# Designing a minibinder against HypA

HypA from Methanococcus maripaludis is a hydrogenase maturation factor, a member of a family that helps deliver nickel to hydrogenase enzymes.

Target sequence: MHELSYATSVLNAILDAIKQQETLGRKVIKVTDINLEIGDLTLLSVDQLQFVFEVISEDTVCNGAELKAEMVKPKIFCMDCEFEGNLDTKDELEVRCPKCESVNVKLKGGKEFNIVNATIEFDDEE

The binder is a helical miniprotein of 71 residues.

Starting sequence: PPSELSEETFRRFKKLAVKFISEEIVDILINKIRRNAEKLAKKIEEFFKSGYKESDLLNLAKELFKVAKQN

Computed backbone of the complex, before any changes:
Amino acid sequence: MHELSYATSVLNAILDAIKQQETLGRKVIKVTDINLEIGDLTLLSVDQLQFVFEVISEDTVCNGAELKAEMVKPKIFCMDCEFEGNLDTKDELEVRCPKCESVNVKLKGGKEFNIVNATIEFDDEE
Amino acid sequence: PPSELSEETFRRFKKLAVKFISEEIVDILINKIRRNAEKLAKKIEEFFKSGYKESDLLNLAKELFKVAKQN
């Protein structure tokens, strides 16, 4: 369910972009790679995401495309000692500053899900 | 058409796999593997007889999908 929604969103976005290229007169043969930015706090399994994508993309030009994910860690900002750094733990019960152990901290990022780019093979008649 | 034994094996696989893979994807996979029902049911049965971890179910699903695509 979780991975299916994300994989479907990726497929639809890429197919929409391909439709635009085909309106401009370029014929797409296939998509080979899709580069993603995925935050650690999405709790997505890239392995499951790839498999689900393989299944739903089978009958499209995205068949066989590899999902290449860059994982993004959330940042922690301590309001007490002004420490700033990456959050390495996935335990959400108590987030504390690693420097001063304060609970007065702010968490930023780590929920990204972005398509960075895709590698597309065009039918080149030049 | 697949045997009753093969269908029982597919139902057992589905019951376990839906913990890790959406039911929609598992249904798609099972429909594809029915084409080679006896061979792929045997592969699933051999997996169940091993000392598998539940995390290995995704790897089994990938393997089944790969074999099913080659037809």
């Amino acid at each position: 369910m979780h991975e299916l929604s994300y994989a479907t969103s990726v497929l639809n976005a890429i197919l929409d972009a391909i439709k635009q290229q085909e309106t401009l007169g370029r014929k797409v043969i296939k998509v080979t790679d899709i580069n993603l930015e995925i935050g650690d706090l999405t709790l997505l399994s890239v392995d499951q995401l790839q498999f689900v994508f393989e299944v739903i993309s089978e009958d499209t030009v995205c068949n066989g495309a590899e999902l290449k994910a860059e994982m993004v860690k959330p940042k922690i900002f301590c309001m007490d000692c002004e420490f700033e750094g990456n959050l390495d733990t996935k335990d959400e019960l108590e987030v504390r500053c690693p420097k001063c152990e304060s609970v007065n901290v702010k968490l930023k990022g780590g929920k990204e899900f972005n398509i960075v780019n895709a590698t597309i093979e065009f039918d080149d008649e030049e | 058409p697949p045997s009753e034994l093969s269908e029982e094996t597919f139902r057992r696989f589905k019951k376990l796999a839906v913990k890790f893979i959406s039911e929609e994807i598992v249904d798609i996979l099972i429909n594809k593997i029915r084409r080679n029902a006896e061979k792929l049911a045997k592969k699933i049965e051999e997996f169940f007889k091993s000392g598998y971890k539940e995390s290995d179910l995704l790897n089994l699903a990938k393997e089944l999908f790969k074999v099913a695509k080659q037809n």

The site on HypA is mostly helical. It combines the hydrophobic residues L4, F51, V52, V55 and I56 with polar Q48 and acidic D47, E54 and E58, while loops contribute H2, D59 and N63. All structures and outcomes here come from computer models, and none has been checked in the laboratory.

Each variant is made from the best design so far, called the reference, and compared with it. Mutations are always in the binder. The first reference is the starting design, which cannot be placed on HypA with confidence.

1. What happens with N59R and A61V, both in helix 4? The modelled interaction gets weaker. The pair adds a positive charge and a β-branched side chain, a shape that helices tend to accommodate less readily than alanine. Neither design has a reliable position on HypA, so contacts cannot explain the result.

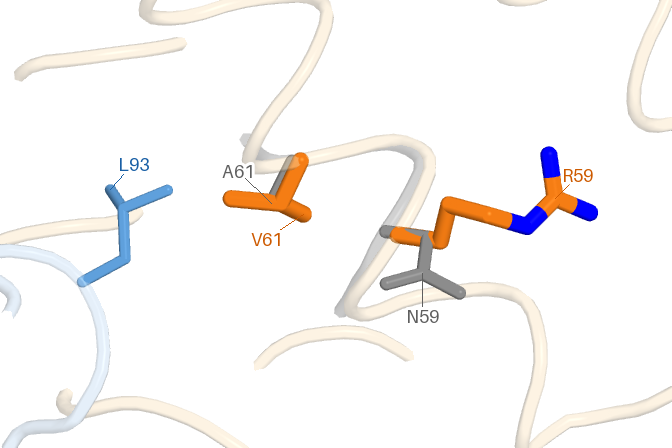
N59R and A61V near target L93, with the old binder laid onto the new pose, old side chains in gray, new ones in orange and target residues in blue. In every panel, a dashed line is a polar contact in that particular model; the text goes by what most predictions agree on, which may be fewer bonds.

2. How does helix 4 respond to L58K with A61W? This variant is expected to be a weaker binder. A hydrophobic leucine becomes charged, and a methyl group gives way to the largest aromatic side chain. The binding geometry remains uncertain, and the two effects cannot be separated.

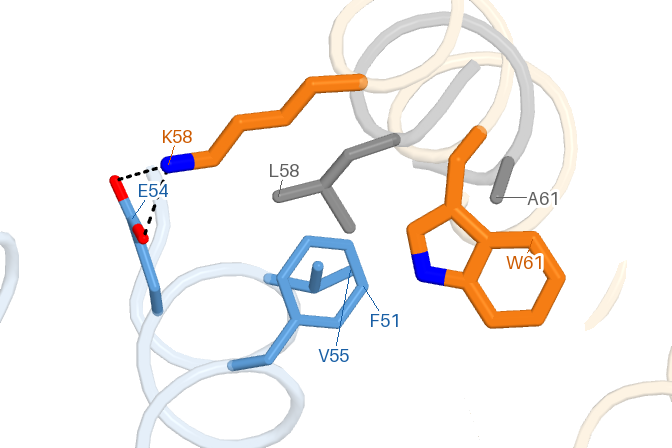
L58K and A61W beside target F51, E54 and V55, with the old binder superimposed on the new pose.

3. What about two neighbouring tyrosines, A61Y and K62Y? The modelled interface deteriorates. Helix 4 gains two rings and loses a positive charge, which could be unhelpful near an acidic site, although no dependable contacts support that idea.

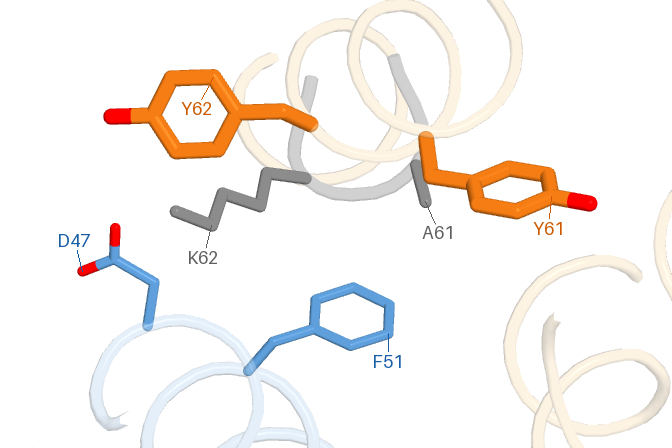
A61Y and K62Y with target D47 and F51.

4. What do the conservative mutations I21M and K62R do? Together they weaken the modelled interaction. Loop position 21 stays hydrophobic but becomes more flexible, and position 62 in helix 4 keeps its charge. The binder's placement is too doubtful to suggest a cause.

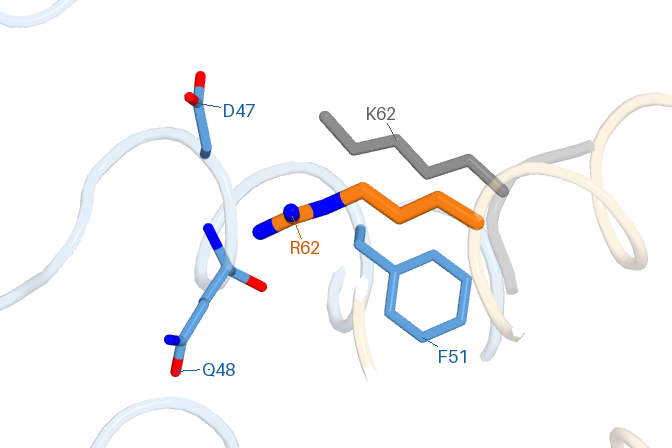
K62R with target D47, Q48 and F51.

5. How do L58M and F65L fare together? A weaker binder is expected. Both helix 4 positions remain hydrophobic, though an aromatic ring is lost at 65. Again there is no trustworthy pose from which to read an explanation.

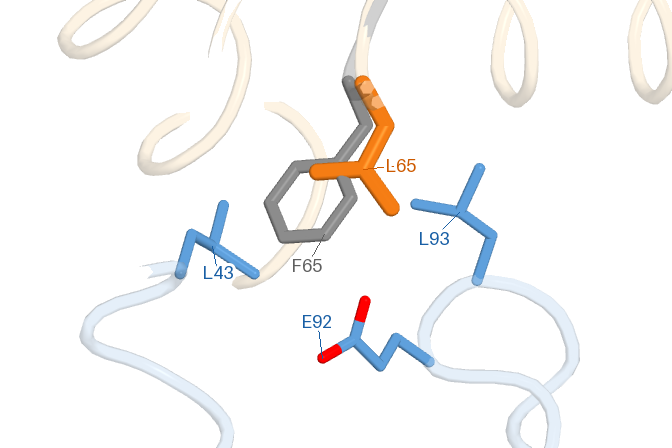
F65L near target L43, E92 and L93, with the old binder overlaid on the new pose.

6. What follows from I25V in helix 2 and K69E in helix 4? The modelled interface deteriorates. One mutation trims a hydrophobic side chain and the other turns a positive charge negative. Either might suit a greasy patch with acidic borders poorly, but the docking is unresolved, so this is conjecture.

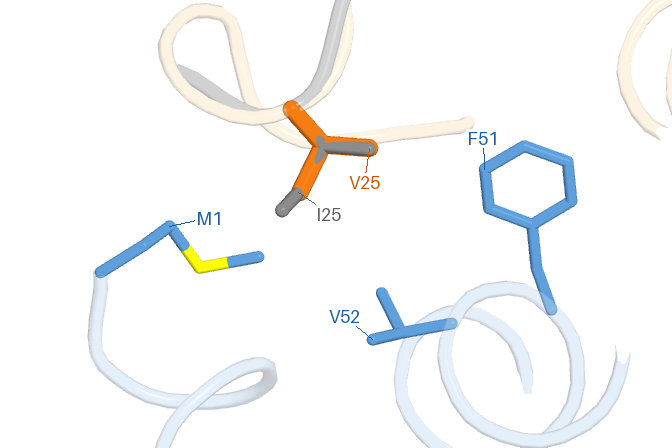
I25V near target M1, F51 and V52, with the old binder laid onto the new pose.

7. What if L58K is paired with K69N? The modelled interaction gets weaker, and the starting design remains the reference. Helix 4 keeps its net charge while losing a hydrophobic side chain. L58K also appears in variant 2, but it is never tested alone, and neither case gives reliable contacts.

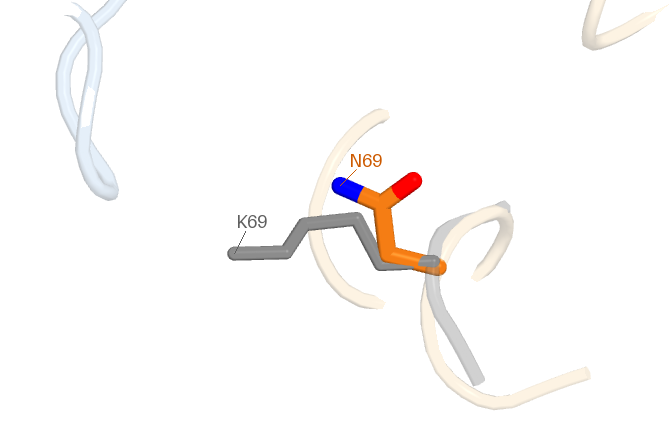
K69N with the old binder superimposed on the new pose and no target residue close enough to draw.

8. What is the effect of I25F with A61M? The modelled interface improves, and this variant becomes the reference. The binder now takes up a defined position: F25 in helix 2 lies against target F51, V52 and V55, and M61 in helix 4 also meets F51. The larger side chains plausibly cover more of the hydrophobic patch, though this pair alone cannot show which matters more.

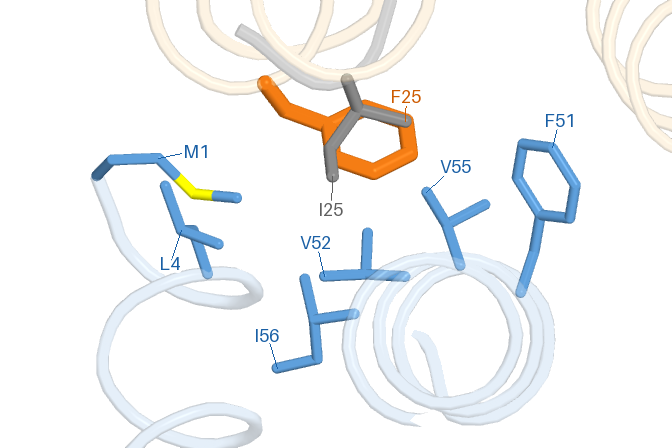
I25F among target M1, L4, F51, V52, V55 and I56.

9. What does I21F do on its own? The modelled interaction gets much stronger, and the mutation is carried forward. Isoleucine in this binder loop only grazes target Q48 and V52, whereas phenylalanine rests firmly against both. The ring probably spans a gap that the shorter side chain leaves open, extending the packing that binder F25 makes around target V52.

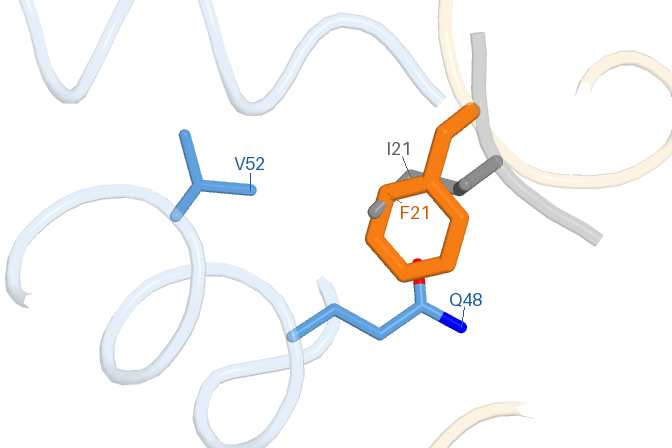
I21F with target Q48 and V52.

10. How does this reference take L58K and M61V? The result is expected to be a much weaker binder. In the reference, binder L58 sits against target D47 and F51, and binder M61 also touches F51. The variant can no longer be placed reliably. Lysine might in principle pair with D47, but a charge is probably a poor substitute for leucine beside the F51 ring, and the valine may contribute too.

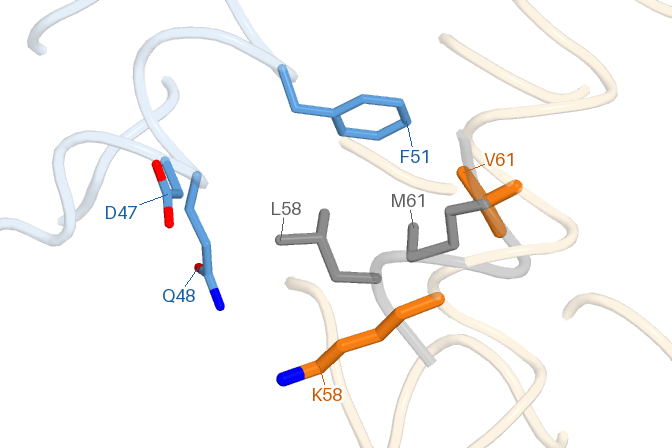
L58K and M61V with target D47, Q48 and F51.

11. What happens when M61V comes with K69Y? The modelled interface deteriorates sharply. Beforehand, binder M61 contacts target F51, while binder K69 only brushes target E54 and E58. Afterwards the whole pose is uncertain. Sharing M61V with variant 10 casts suspicion on a β-branched residue at this point in helix 4, but neither variant isolates it.

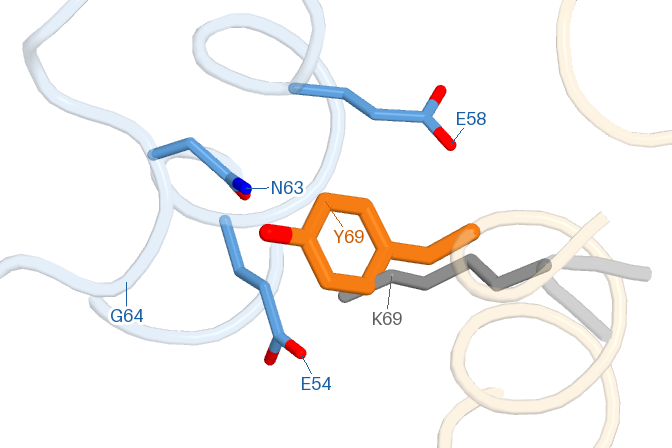
K69Y near target E54, E58, N63 and G64, with the variant laid onto the earlier design's pose.

12. What comes of F21Y together with R35L? The modelled interaction gets much weaker. Tyrosine keeps the loop's contacts with target Q48 and V52 and adds F51, and the backbone of binder F20 gains a hydrogen bond to Q48. However, binder L58 loses its packing against target D47 and F51, and position 35 in helix 2 gives up a faint contact with target E58. The added hydroxyl may shift the binder at the expense of helix 4, or the missing positive charge may matter. New contacts in one place need not improve the whole interface.

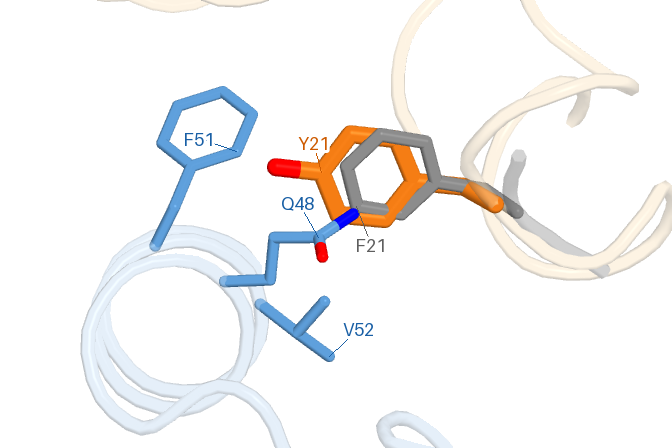
F21Y with target Q48, F51 and V52.

13. What about E4K in helix 1 and I33M in helix 2? This variant is expected to be a stronger binder, and both mutations join the reference. Neither position makes steady contact with HypA before or after, so direct contacts do not explain the gain. A more positive binder may suit the acidic site, or methionine may adjust the binder's own packing.

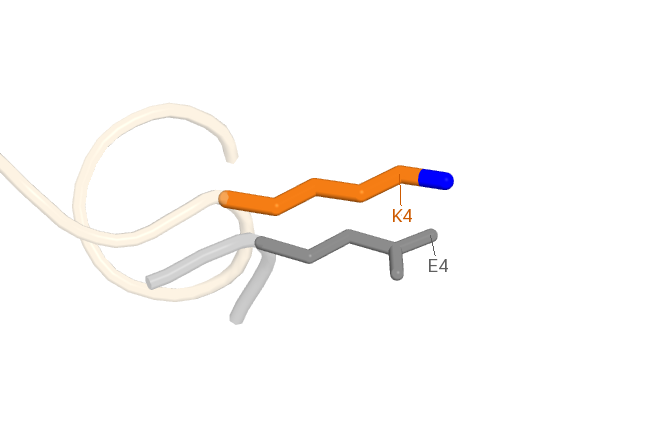
E4K, with no target residue near enough to be shown.

14. How do E24V and K32Y in helix 2 affect the design? They weaken the modelled interaction. Position 24 touches target L4 either way. Binder K32 lies along target V55 and forms a salt bridge with E58, while tyrosine touches both but cannot supply the charge. Binder R35 also loses the salt bridge it makes to E58 in the current reference. Binder K69 gains a salt bridge to target E54 and contact with E58, apparently without making up the difference. The lost bridges are a plausible cause, though E24V may share the responsibility.

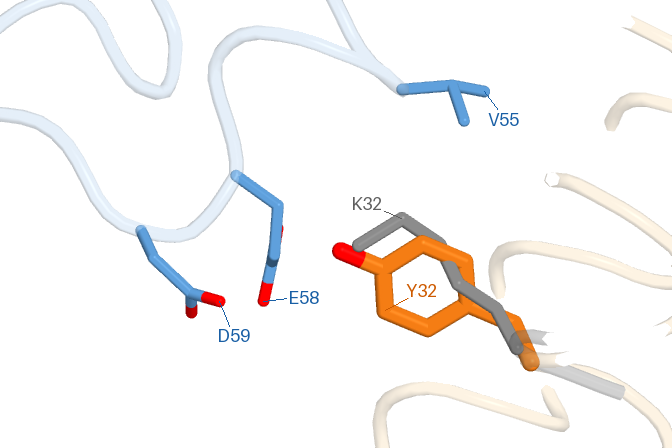
K32Y with target V55, E58 and D59.

15. What happens when M61A restores the starting alanine? The modelled interface is about as good as before, and the reference keeps M61. Both side chains contact target F51, so methionine's extra length seems unnecessary. This suggests that I25F supplies most of the gain in variant 8, although the binder now carries other changes as well.

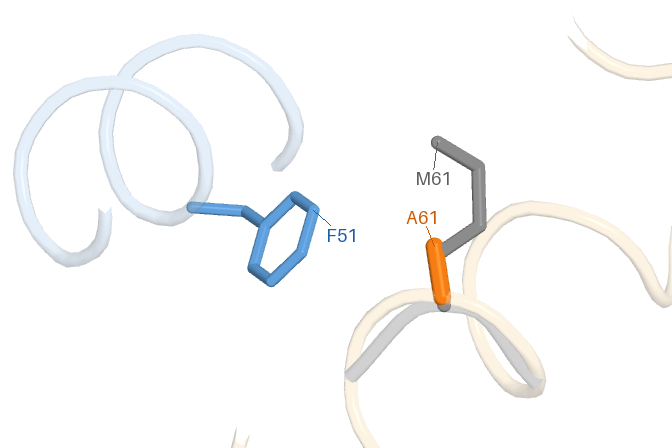
M61A beside target F51.

16. How does the binder's loop respond to S22L? The modelled interface deteriorates. Serine sits against target H2, whereas leucine contacts target L4 instead. Bringing two leucines together looks reasonable, but a small polar residue may better suit the histidine or the turn into helix 2, where serine can often help cap a helix.

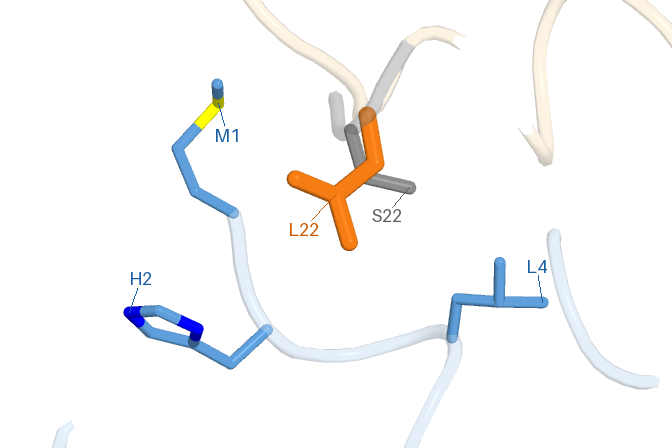
S22L with target M1, H2 and L4.

17. What do F25L and F65L do together? The variant is expected to be a weaker binder. Position 25 keeps target L4, V52 and V55 but loses F51, and position 65 keeps target F51, E54 and V55 but loses E58. The effects spread, as binder F21 comes away from target Q48 and V52, and binder L29 from F51. New packing appears between binder I28 and target V55, and from binder K32 and K69 onto target E58. One or both rings probably help hold the surrounding side chains in place on the patch.

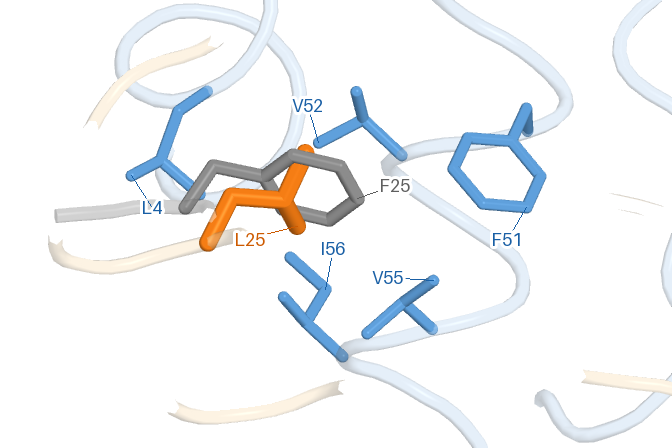
F25L among target L4, F51, V52, V55 and I56.

18. What is the effect of I28F in helix 2? The modelled interaction gets weaker. Isoleucine only skims target V55 and I56. Phenylalanine makes fuller contact with V55, but the salt bridge from binder R35 to target E58 disappears. The ring may nudge this part of the helix out of position, so enlarging a loosely packed residue does not always work as it does at position 21.

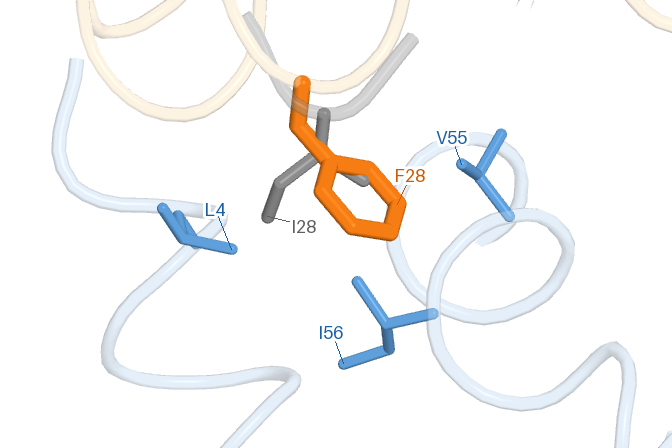
I28F with target L4, V55 and I56.

The best design overall is variant 13, which carries E4K, I21F, I25F, I33M and A61M. Its interface is predicted with confidence, and it is expected to be a much stronger binder than the starting design.

Final sequence: PPSKLSEETFRRFKKLAVKFFSEEFVDILINKMRRNAEKLAKKIEEFFKSGYKESDLLNLMKELFKVAKQN

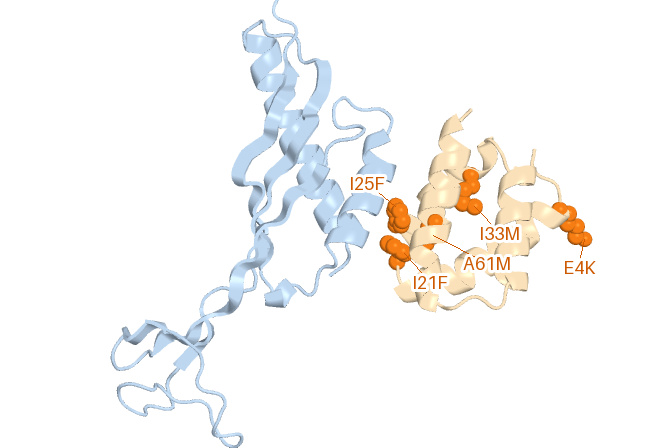
The whole final complex, with HypA in pale blue, the binder in pale orange and side chains that differ from the start as orange spheres.

For this target, the predictions favor a binder that covers HypA's F51, V52 and V55 with hydrophobic side chains from two helices and a loop. Phenylalanine at binder position 21, against target Q48 and V52, has the clearest support. Binder F25 and F65 span the patch, while L29 and L58 close in around target F51. The case for keeping rings at 25 and 65 and leucine at 58 rests on contacts and paired mutations. Position 61 accepts either methionine or alanine.

Around that centre, the favored design answers acidic residues with positive ones: binder K32 and R35 pair with target E58, and binder K62 with target D47. At the other edge, binder S22 and E24 meet target H2 and L4, respectively.

The predictions argue against leucine at binder position 22 and phenylalanine at 28. Less certainly, because these changes come in pairs, they disfavor tyrosine at 21, lysine at 58, valine or a large aromatic residue at 61, and removing the positive charges that face target E58. Added bulk looks most promising where it fills a gap and leaves the neighbouring packing and salt bridges intact.